# Designing an antibody against a HEPN domain-containing protein

The target is a HEPN domain-containing protein from a Gammaproteobacteria bacterium. Its binding site is mostly helical, with an acidic stretch near the N-terminus and a neighbouring surface of mixed charged and hydrophobic side chains.

Target sequence: MSKPTEDELATALESAKLMREKDNDPFYLGKTLLHYHYHMRFLEEVKNCAEAYLHSGLSDSGHRRLLQAIKRLHQEERRSANREDPALGL

Starting antibody Fv: VH: EVQLVESGGGLVQPGGSLRLSCAASGFTFSDHFMTWVRQAPGKGLEWVSYISDSSKRIYYADSVKGRFTISRDNSKNTLYLQMNSLRAEDTAVYYCARGGGYYSFGVFQVWGQGTLVTVSS VL: DIQMTQSPSSLSASVGDRVTITCQASQDTYGELNWYQQKPGKAPKLLIYDVAFLATGVPSRFSGSGSGTDFTFTISSLQPEDIATYYCQQGDIRRNTFGQGTKVEIK

Computed backbone of the complex, before any changes:
Amino acid sequence: MSKPTEDELATALESAKLMREKDNDPFYLGKTLLHYHYHMRFLEEVKNCAEAYLHSGLSDSGHRRLLQAIKRLHQEERRSANREDPALGL
Amino acid sequence: EVQLVESGGGLVQPGGSLRLSCAASGFTFSDHFMTWVRQAPGKGLEWVSYISDSSKRIYYADSVKGRFTISRDNSKNTLYLQMNSLRAEDTAVYYCARGGGYYSFGVFQVWGQGTLVTVSS
Amino acid sequence: DIQMTQSPSSLSASVGDRVTITCQASQDTYGELNWYQQKPGKAPKLLIYDVAFLATGVPSRFSGSGSGTDFTFTISSLQPEDIATYYCQQGDIRRNTFGQGTKVEIK
Repeated sequence: MSKPTEDELATALESAKLMREKDNDPFYLGKTLLHYHYHMRFLEEVKNCAEAYLHSGLSDSGHRRLLQAIKRLHQEERRSANREDPALGL
Repeated sequence: EVQLVESGGGLVQPGGSLRLSCAASGFTFSDHFMTWVRQAPGKGLEWVSYISDSSKRIYYADSVKGRFTISRDNSKNTLYLQMNSLRAEDTAVYYCARGGGYYSFGVFQVWGQGTLVTVSS
Repeated sequence: DIQMTQSPSSLSASVGDRVTITCQASQDTYGELNWYQQKPGKAPKLLIYDVAFLATGVPSRFSGSGSGTDFTFTISSLQPEDIATYYCQQGDIRRNTFGQGTKVEIK
């Protein structure tokens, strides 16, 4: 499937937020889109750090940044699963 | 070098009109959402308006709806703000700013230097 | 419509001190919470986007955290060049809202 344009994505996110604000999201489309969109930021950071690490010749600083990105991703996965960490309310 | 330069500010009487311009360079202007943010003297930042890269999505702060019109000319790499029915409370430095990318539209990454609009009798 | 409340409105601290600023949103921001620095006579500068991600070139002494409606901005060791006003902003493009700002000064 093709990637949405920036206008299409902005429209979808606006619609998702309206569904949540109006308590009218019976199929969980709005919740799901907002959750995945938020989580994509963490996955993109891991990807970017991994690419930088590989391009740096496996530098120590690149390794540390990649480990930090993975740590942030795991912390967010625990938070959004509604465990002991505070939730963002998505 | 990425750069935004505002122009068109000045002194105007209440009820008057001004048109602000923001000249963009150093990036593909037509790929970016753009915004206007203002700051009254000694006060905080206030968002004014937002326009998508295609101009299909346009938003205004309630304080300016019906009086201000945001537009852009992608062939000239220029953002505009037409301000009508100006009031004293519109007195501010007006900044243009570039919106974020695909995952962060409402992040204002690049700012111009601002242009002063003074609305006074 | 979203209200953004920053605390404190101003603070004084010594070089090397840890500085903490809070921002409370009246509604869920869905992780669209950003922080800007503004020095007198200058345009704002993005420091942190989407709660916790540092903008390019921003020193690591700056950090952000938070969840739900409550967010925190921290300078781990205040430097003389950090004298500025700091703003939180929620990034919903329909109705962007800035906090009222926090002025940071050196004792």

All structures and binding effects here are computational predictions, with no experimental measurements behind them.

Antibody residues are marked VH or VL and numbered sequentially along each chain; unmarked residues belong to the target. Each design is made from, and compared with, the best so far, called the reference.

## Charged and aromatic contacts across the site

Problem: Would VL Asp92Asn/Arg94Ser help or hurt the interaction with the target?

Solution: Hurt, the prediction says. VL Asn92 removes a negative charge near Glu21 but only grazes Lys17. VL Arg94 lies against Glu14 and forms a salt bridge with Glu21, whereas serine offers just a hydrogen bond to Glu14. Losing the bridge probably outweighs any relief of repulsion, and the starting design remains the reference.

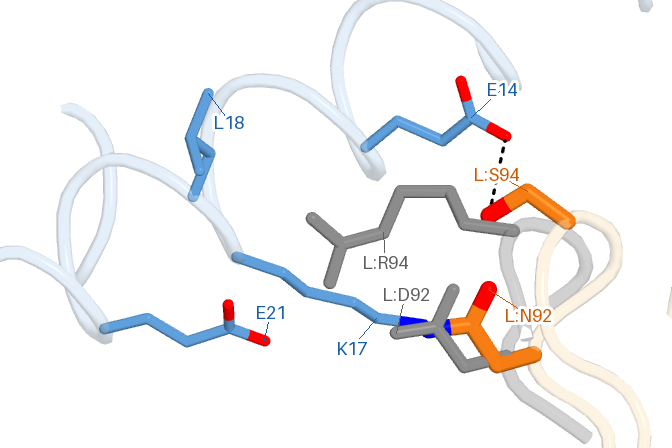
VL Asp92Asn/Arg94Ser near Glu14, Lys17, Leu18 and Glu21, with old side chains gray, new ones orange and target residues blue. Each close-up shows one of several predicted models, with close polar atoms joined by dashes; the text follows the consensus of the predictions, so the two can differ.

Problem: Does VH Tyr102Ile with VL Phe53Thr weaken the interaction?

Solution: Yes, predicted binding weakens greatly. In the reference, VH Tyr102 rests on Lys3, Pro4, Glu6 and Leu9 and hydrogen-bonds to the Pro4 backbone, while VL Phe53 covers Arg41, Phe42 and Glu45. With both rings gone, no reliable binding arrangement emerges, and either loss could be responsible.

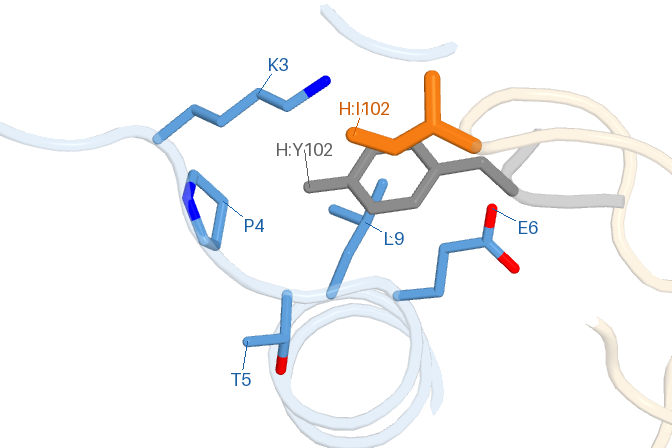
VH Tyr102Ile beside the target stretch from Lys3 to Leu9.

Problem: Does VH Phe33Tyr with VL Tyr30Phe/Phe53Tyr leave binding intact?

Solution: No, it is predicted to impair binding. VH Tyr33 keeps Glu6 but loses Ala10, and VL Tyr53 trades Arg41 for Arg72. VL Phe30 adds Arg20 and Glu21 to the tyrosine's contacts with Lys17 and Leu34. Although each mutation merely adds or removes a hydroxyl, together they apparently disturb the fit.

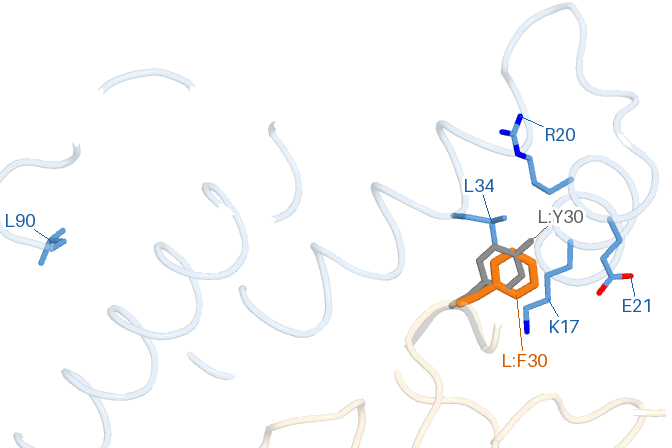
VL Tyr30Phe among Lys17, Arg20, Glu21, Leu34 and Leu90.

Problem: Is VH Arg57Leu with VL Asn96Ser expected to enhance or reduce affinity?

Solution: It is expected to reduce it sharply. VH Arg57 lies over Ala10 and Thr11, hydrogen-bonds to Thr11 and pairs with Glu14. Leucine can form neither polar link, and the complex cannot be modelled with confidence. VL Asn96 has no lasting target contact, so the arginine is the likelier loss.

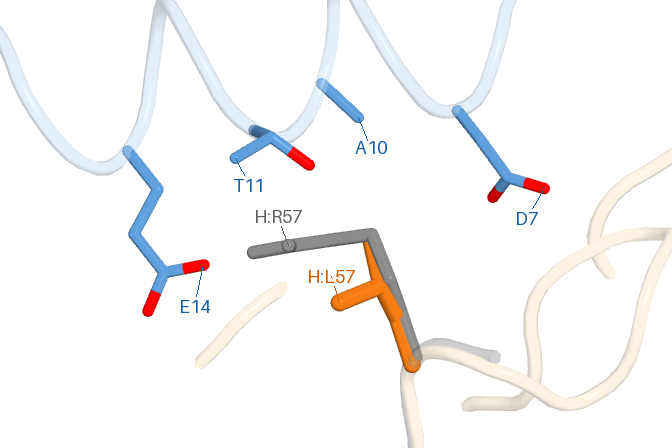
VH Arg57Leu, overlaid on the reference pose, near Asp7, Ala10, Thr11 and Glu14.

## The acidic helix and its flanks

Problem: Does VH Ser52Gly/Asp53Gln/Tyr102Arg bring about stronger binding than the reference?

Solution: No; predicted binding roughly matches the reference, which stays. VH Gly52 gives up a hydrogen bond to Asp7, while VH Gln53 replaces an acid near Glu6 and Asp7 with a neutral contact on Glu6. VH Arg102 preserves much of the tyrosine's packing and its bond to Pro4. It adds a salt bridge to Glu6 but sits near the positive Lys3, so gains and losses may cancel.

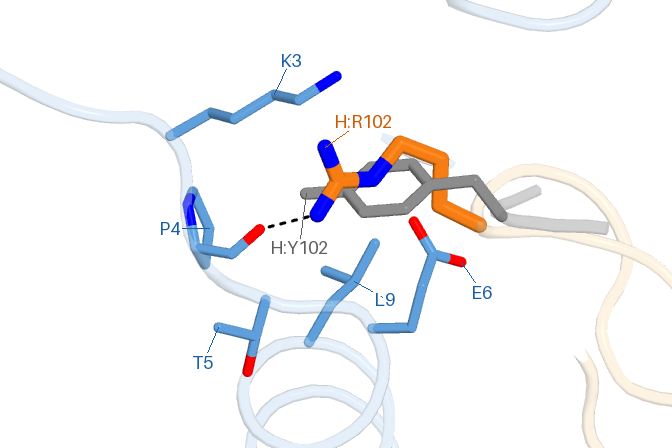
VH Tyr102Arg alongside Lys3, Pro4, Thr5, Glu6 and Leu9.

Problem: Would VH Ser52Ile with VL Arg95Glu help or hurt?

Solution: Hurt, and badly, according to the prediction. The antibody finds no convincing placement. Isoleucine is bulkier than VH Ser52 and cannot replace its hydrogen bond to Asp7. VL Arg95 forms a salt bridge with Glu21, which a glutamate would tend to repel.

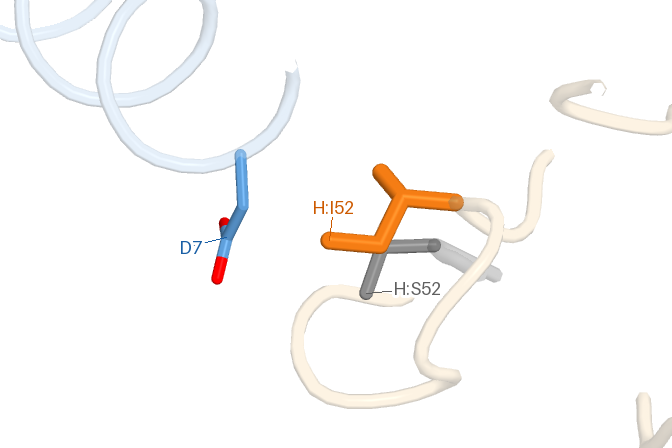
VH Ser52Ile next to Asp7.

Problem: Does VL Tyr30Asp/Phe53Asn weaken the interaction?

Solution: Yes, the modelled interaction is far weaker. How this design would dock is uncertain. Small polar groups replace the rings that cover Lys17 and Leu34 on one side and Arg41, Phe42 and Glu45 on the other. Even beside basic residues, broad packing may matter more than an added negative charge.

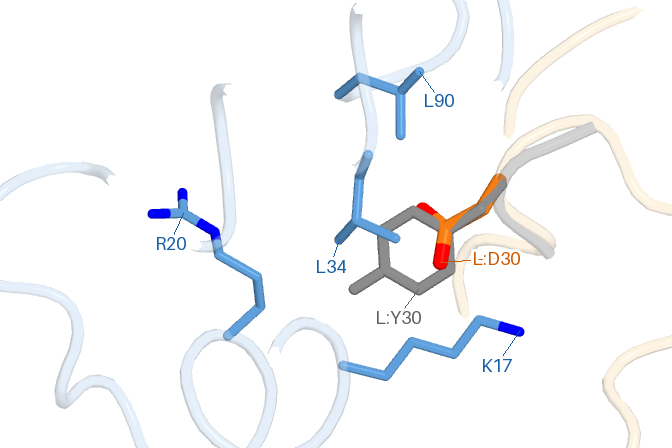
VL Tyr30Asp, superimposed on the reference pose, near Lys17, Arg20, Leu34 and Leu90.

Problem: Does VH Asp53Asn/Gly101Pro leave binding intact?

Solution: Yes, and it improves predicted binding, making this the new reference. VH Asn53 only brushes Glu6 and Asp7, but it removes the aspartate's like charge. VH Pro101 loses glycine's faint touch on Glu6 and may stiffen CDR-H3. Nearby, VH Tyr103 gains packing on Leu9 and a backbone hydrogen bond with His37. Either mutation could contribute.

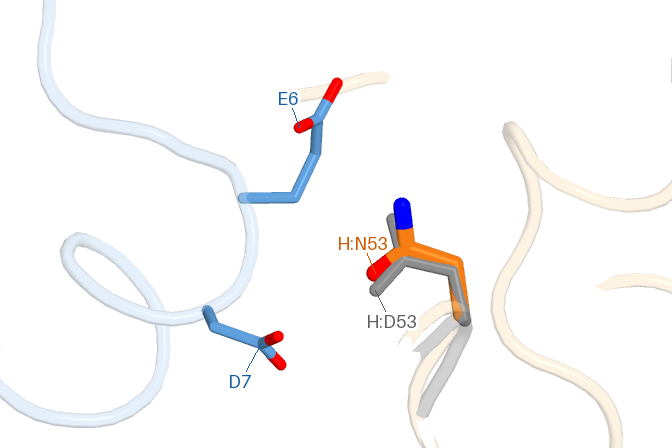
VH Asp53Asn facing Glu6 and Asp7.

Problem: Is VH Phe33His/Tyr59Asn/Tyr102Leu expected to enhance or reduce affinity?

Solution: It is expected to reduce it. VH His33 loses Ala10 and hardly reaches Glu6. VH Asn59 drops the tyrosine's packing and hydrogen bond with Glu14, and VH Leu102 makes no stable contact. All three positions pull away from the target, so their separate costs are unknown.

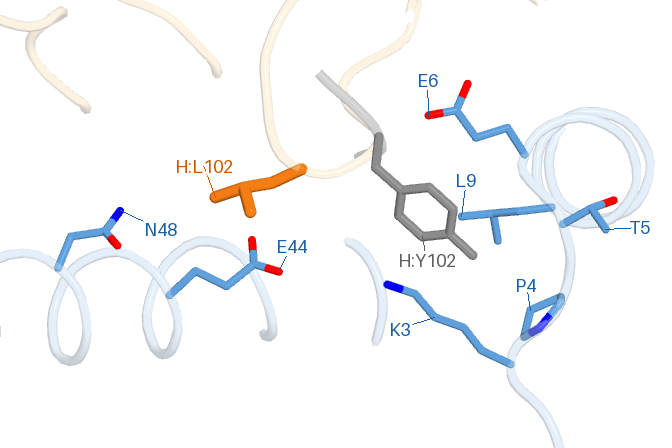
VH Tyr102Leu with the Lys3 to Leu9 stretch, Glu44 and Asn48.

Problem: Does VH Asn53Asp/Ser104Asn bring about stronger binding?

Solution: No, computed binding weakens. VH Asn104 hydrogen-bonds to Arg41 just as the serine does, while VH Asp53 puts a negative charge back beside Glu6 and Asp7. Repulsion is the natural explanation, though the second mutation prevents a clean test.

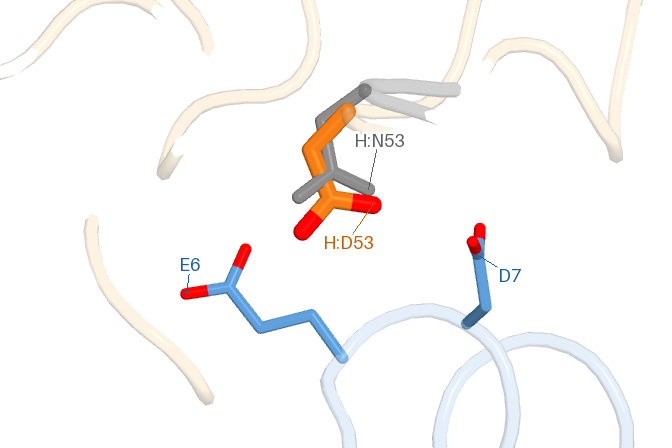
VH Asn53Asp near Glu6 and Asp7.

## CDR-L2 and the ends of CDR-H3

Problem: Would VH Gly100Lys with VL Val51Ala help or hurt?

Solution: Neither, really, in the prediction, so the reference stands. Neither glycine nor lysine at VH position 100 holds onto the target, and VL Ala51 loses only a slight touch on Tyr38. A salt bridge appears between VL Glu32 and Arg41 without an overall benefit.

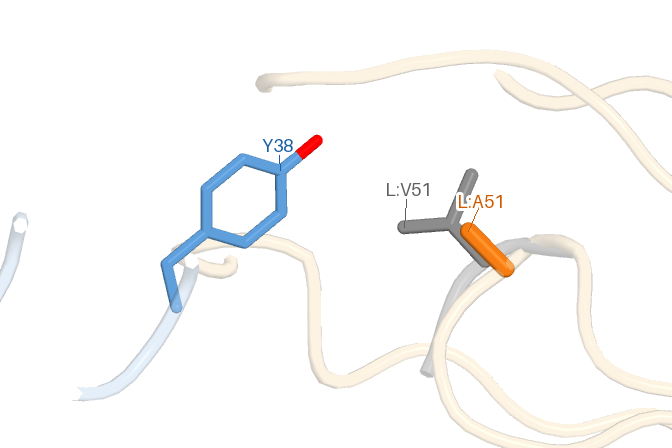
VL Val51Ala beside Tyr38.

Problem: Does VH Tyr59Arg with VL Asp50Leu weaken the interaction?

Solution: No, predicted binding is essentially unaffected, and the reference is unchanged. VH Arg59 engages Glu14 through a salt bridge in place of tyrosine's hydrogen bond and packing. VL Leu50 gives up a salt bridge to Arg41 but nestles against Tyr38, Arg41 and Phe42. Meanwhile, VL Glu32 switches from Lys17 to Arg41. These exchanges seem to balance.

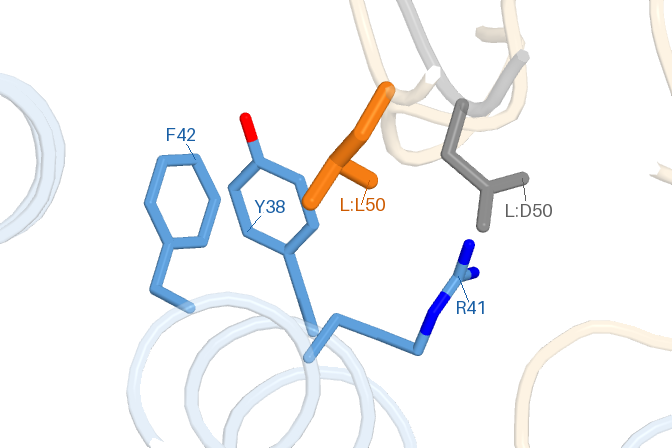
VL Asp50Leu against Tyr38, Arg41 and Phe42.

Problem: Does VL Ala52Val leave binding intact?

Solution: Yes, and predicted binding improves, so this design becomes the reference. Alanine makes no consistent contact, whereas valine reaches Phe42 and Arg72. VL Phe53 also gains Arg72, and VL Asp50 gains a backbone hydrogen bond with Tyr38. This lone mutation earns the credit, probably because its extra methyl groups fill space against the phenyl ring and the arginine's hydrocarbon stem.

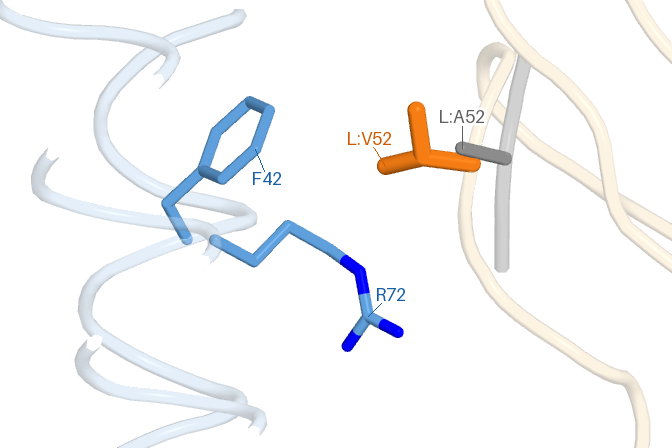
VL Ala52Val next to Phe42 and Arg72.

Problem: Is VH Gly100Pro/Phe108Met with VL Asn96Ser expected to enhance or reduce affinity?

Solution: It is expected to enhance it, and the mutations carry forward into a new reference. None of these positions touches the target steadily, before or after. The recent links from VL Asp50 to Tyr38 and VL Phe53 to Arg72 even disappear. Contacts do not explain the gain, although a change in loop shape or rigidity might.

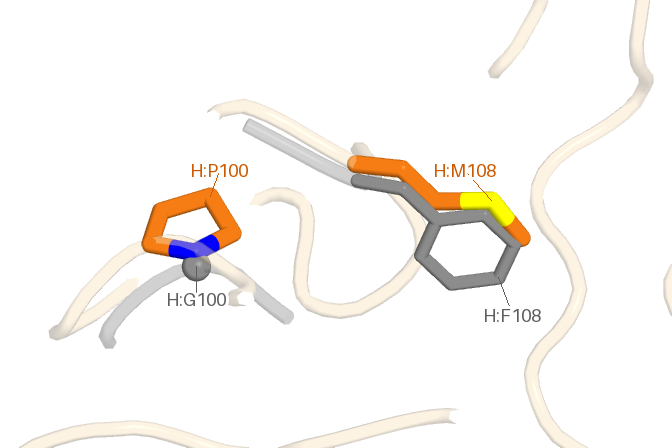
VH Gly100Pro/Phe108Met, with no target residue close enough to draw.

## The aromatic side chains and their neighbours

Problem: Does VH Asn53Phe/Tyr102Ile with VL Arg95Phe bring about stronger binding?

Solution: No, modelled binding weakens. VH Phe53 gains packing on Glu6, but VH Ile102 loses the tyrosine's hold on the N-terminal stretch. VL Phe95 scarcely meets Glu21, where arginine forms a salt bridge. The added hydrophobic surface apparently cannot make up for those losses.

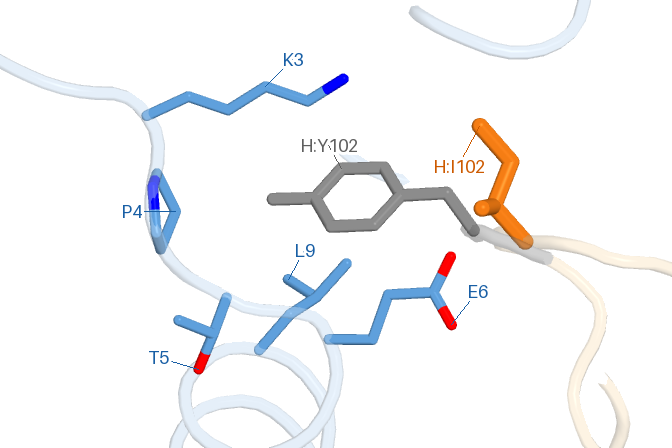
VH Tyr102Ile near Lys3, Pro4, Thr5, Glu6 and Leu9.

Problem: Would VL Tyr30Trp/Tyr49Trp/Phe53Ser help or hurt?

Solution: Hurt, by a large predicted margin. VL Trp30 keeps Arg20 and Leu34 but loses Lys17. VL Trp49, in the framework, packs on Arg41, whereas the tyrosine only skims Glu45. VL Ser53 hydrogen-bonds to Arg41 but abandons the ring's packing on Arg41, Phe42 and Glu45. Every design with a small polar residue at VL position 53 fares much worse, which implicates that ring without isolating it.

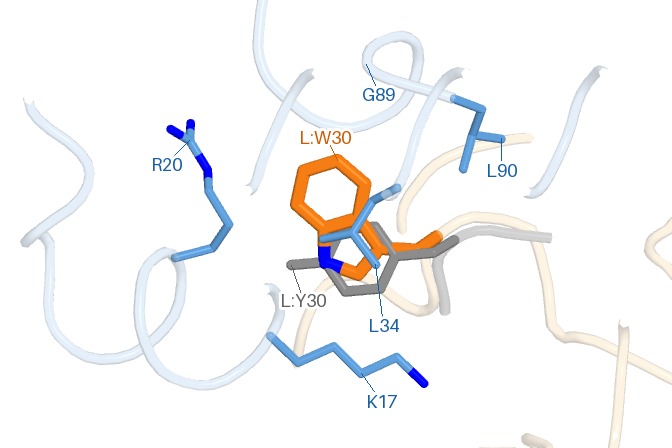
VL Tyr30Trp among Lys17, Arg20, Leu34, Gly89 and Leu90.

Problem: Does VH Phe33Asn/Tyr103Ile with VL Gly31Ala weaken the interaction?

Solution: Yes, it is predicted to weaken it. VH Tyr103 spans Leu9, His37, Met40, Arg41 and Glu44, while isoleucine retains only Arg41. VH Asn33 loses Ala10 and nearly leaves Glu6. VL Ala31 packs more fully on Tyr38 than glycine does, but that seems too little to replace two rings.

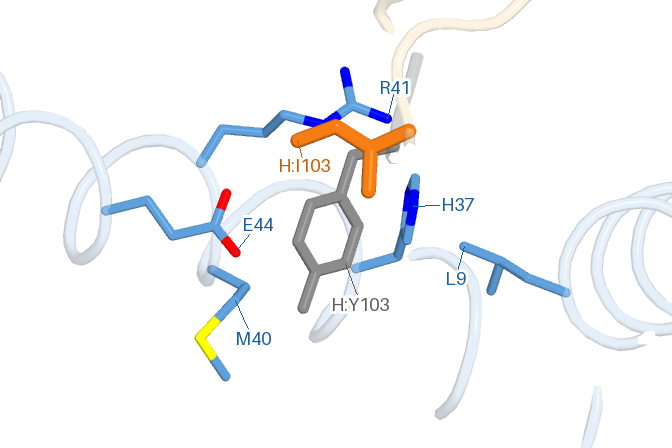
VH Tyr103Ile with Leu9, His37, Met40, Arg41 and Glu44.

## The whole interface

The best design carries VH Asp53Asn/Gly100Pro/Gly101Pro/Phe108Met and VL Ala52Val/Asn96Ser. Its predicted binding is far better than that of the starting design, and its interface is modelled with confidence.

Final sequence: VH: EVQLVESGGGLVQPGGSLRLSCAASGFTFSDHFMTWVRQAPGKGLEWVSYISNSSKRIYYADSVKGRFTISRDNSKNTLYLQMNSLRAEDTAVYYCARGPPYYSFGVMQVWGQGTLVTVSS VL: DIQMTQSPSSLSASVGDRVTITCQASQDTYGELNWYQQKPGKAPKLLIYDVVFLATGVPSRFSGSGSGTDFTFTISSLQPEDIATYYCQQGDIRRSTFGQGTKVEIK

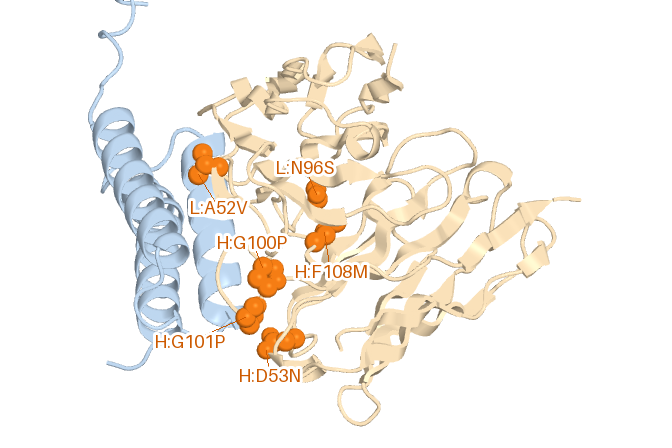
The final complex, with the target pale blue, the antibody pale orange and side chains that differ from the start as orange spheres.

Most mutations come in groups, so preferences at single positions are largely inferred. Along the acidic helix, the predictions favor neutral asparagine at VH position 53 and hydrogen bonds from VH Ser52 and VH Ser54 to Asp7. They also favor VH Arg57 facing Glu14, and VL Arg94 and VL Arg95 facing Glu21. VH position 59 appears to need a long side chain, tyrosine or arginine, that reaches Glu14.

Aromatic rings supply much of the packing: VH Phe33 and VH Phe105 on Glu6 and Ala10, VH Tyr103 between Leu9 and the helix bearing Met40, VL Tyr30 on Lys17 and Leu34, and VL Phe53 over Arg41 and Phe42. VH position 102 suits a side chain that both packs and hydrogen-bonds to the Pro4 backbone, as tyrosine and arginine do. Valine at VL position 52 extends the contact to Phe42 and Arg72, and the favored CDR-H3 carries prolines at VH positions 100 and 101.

The predictions argue against acids facing Glu6, Asp7 or Glu21, against removing the arginine salt bridges, and against replacing the main packing rings with small polar or branched aliphatic side chains.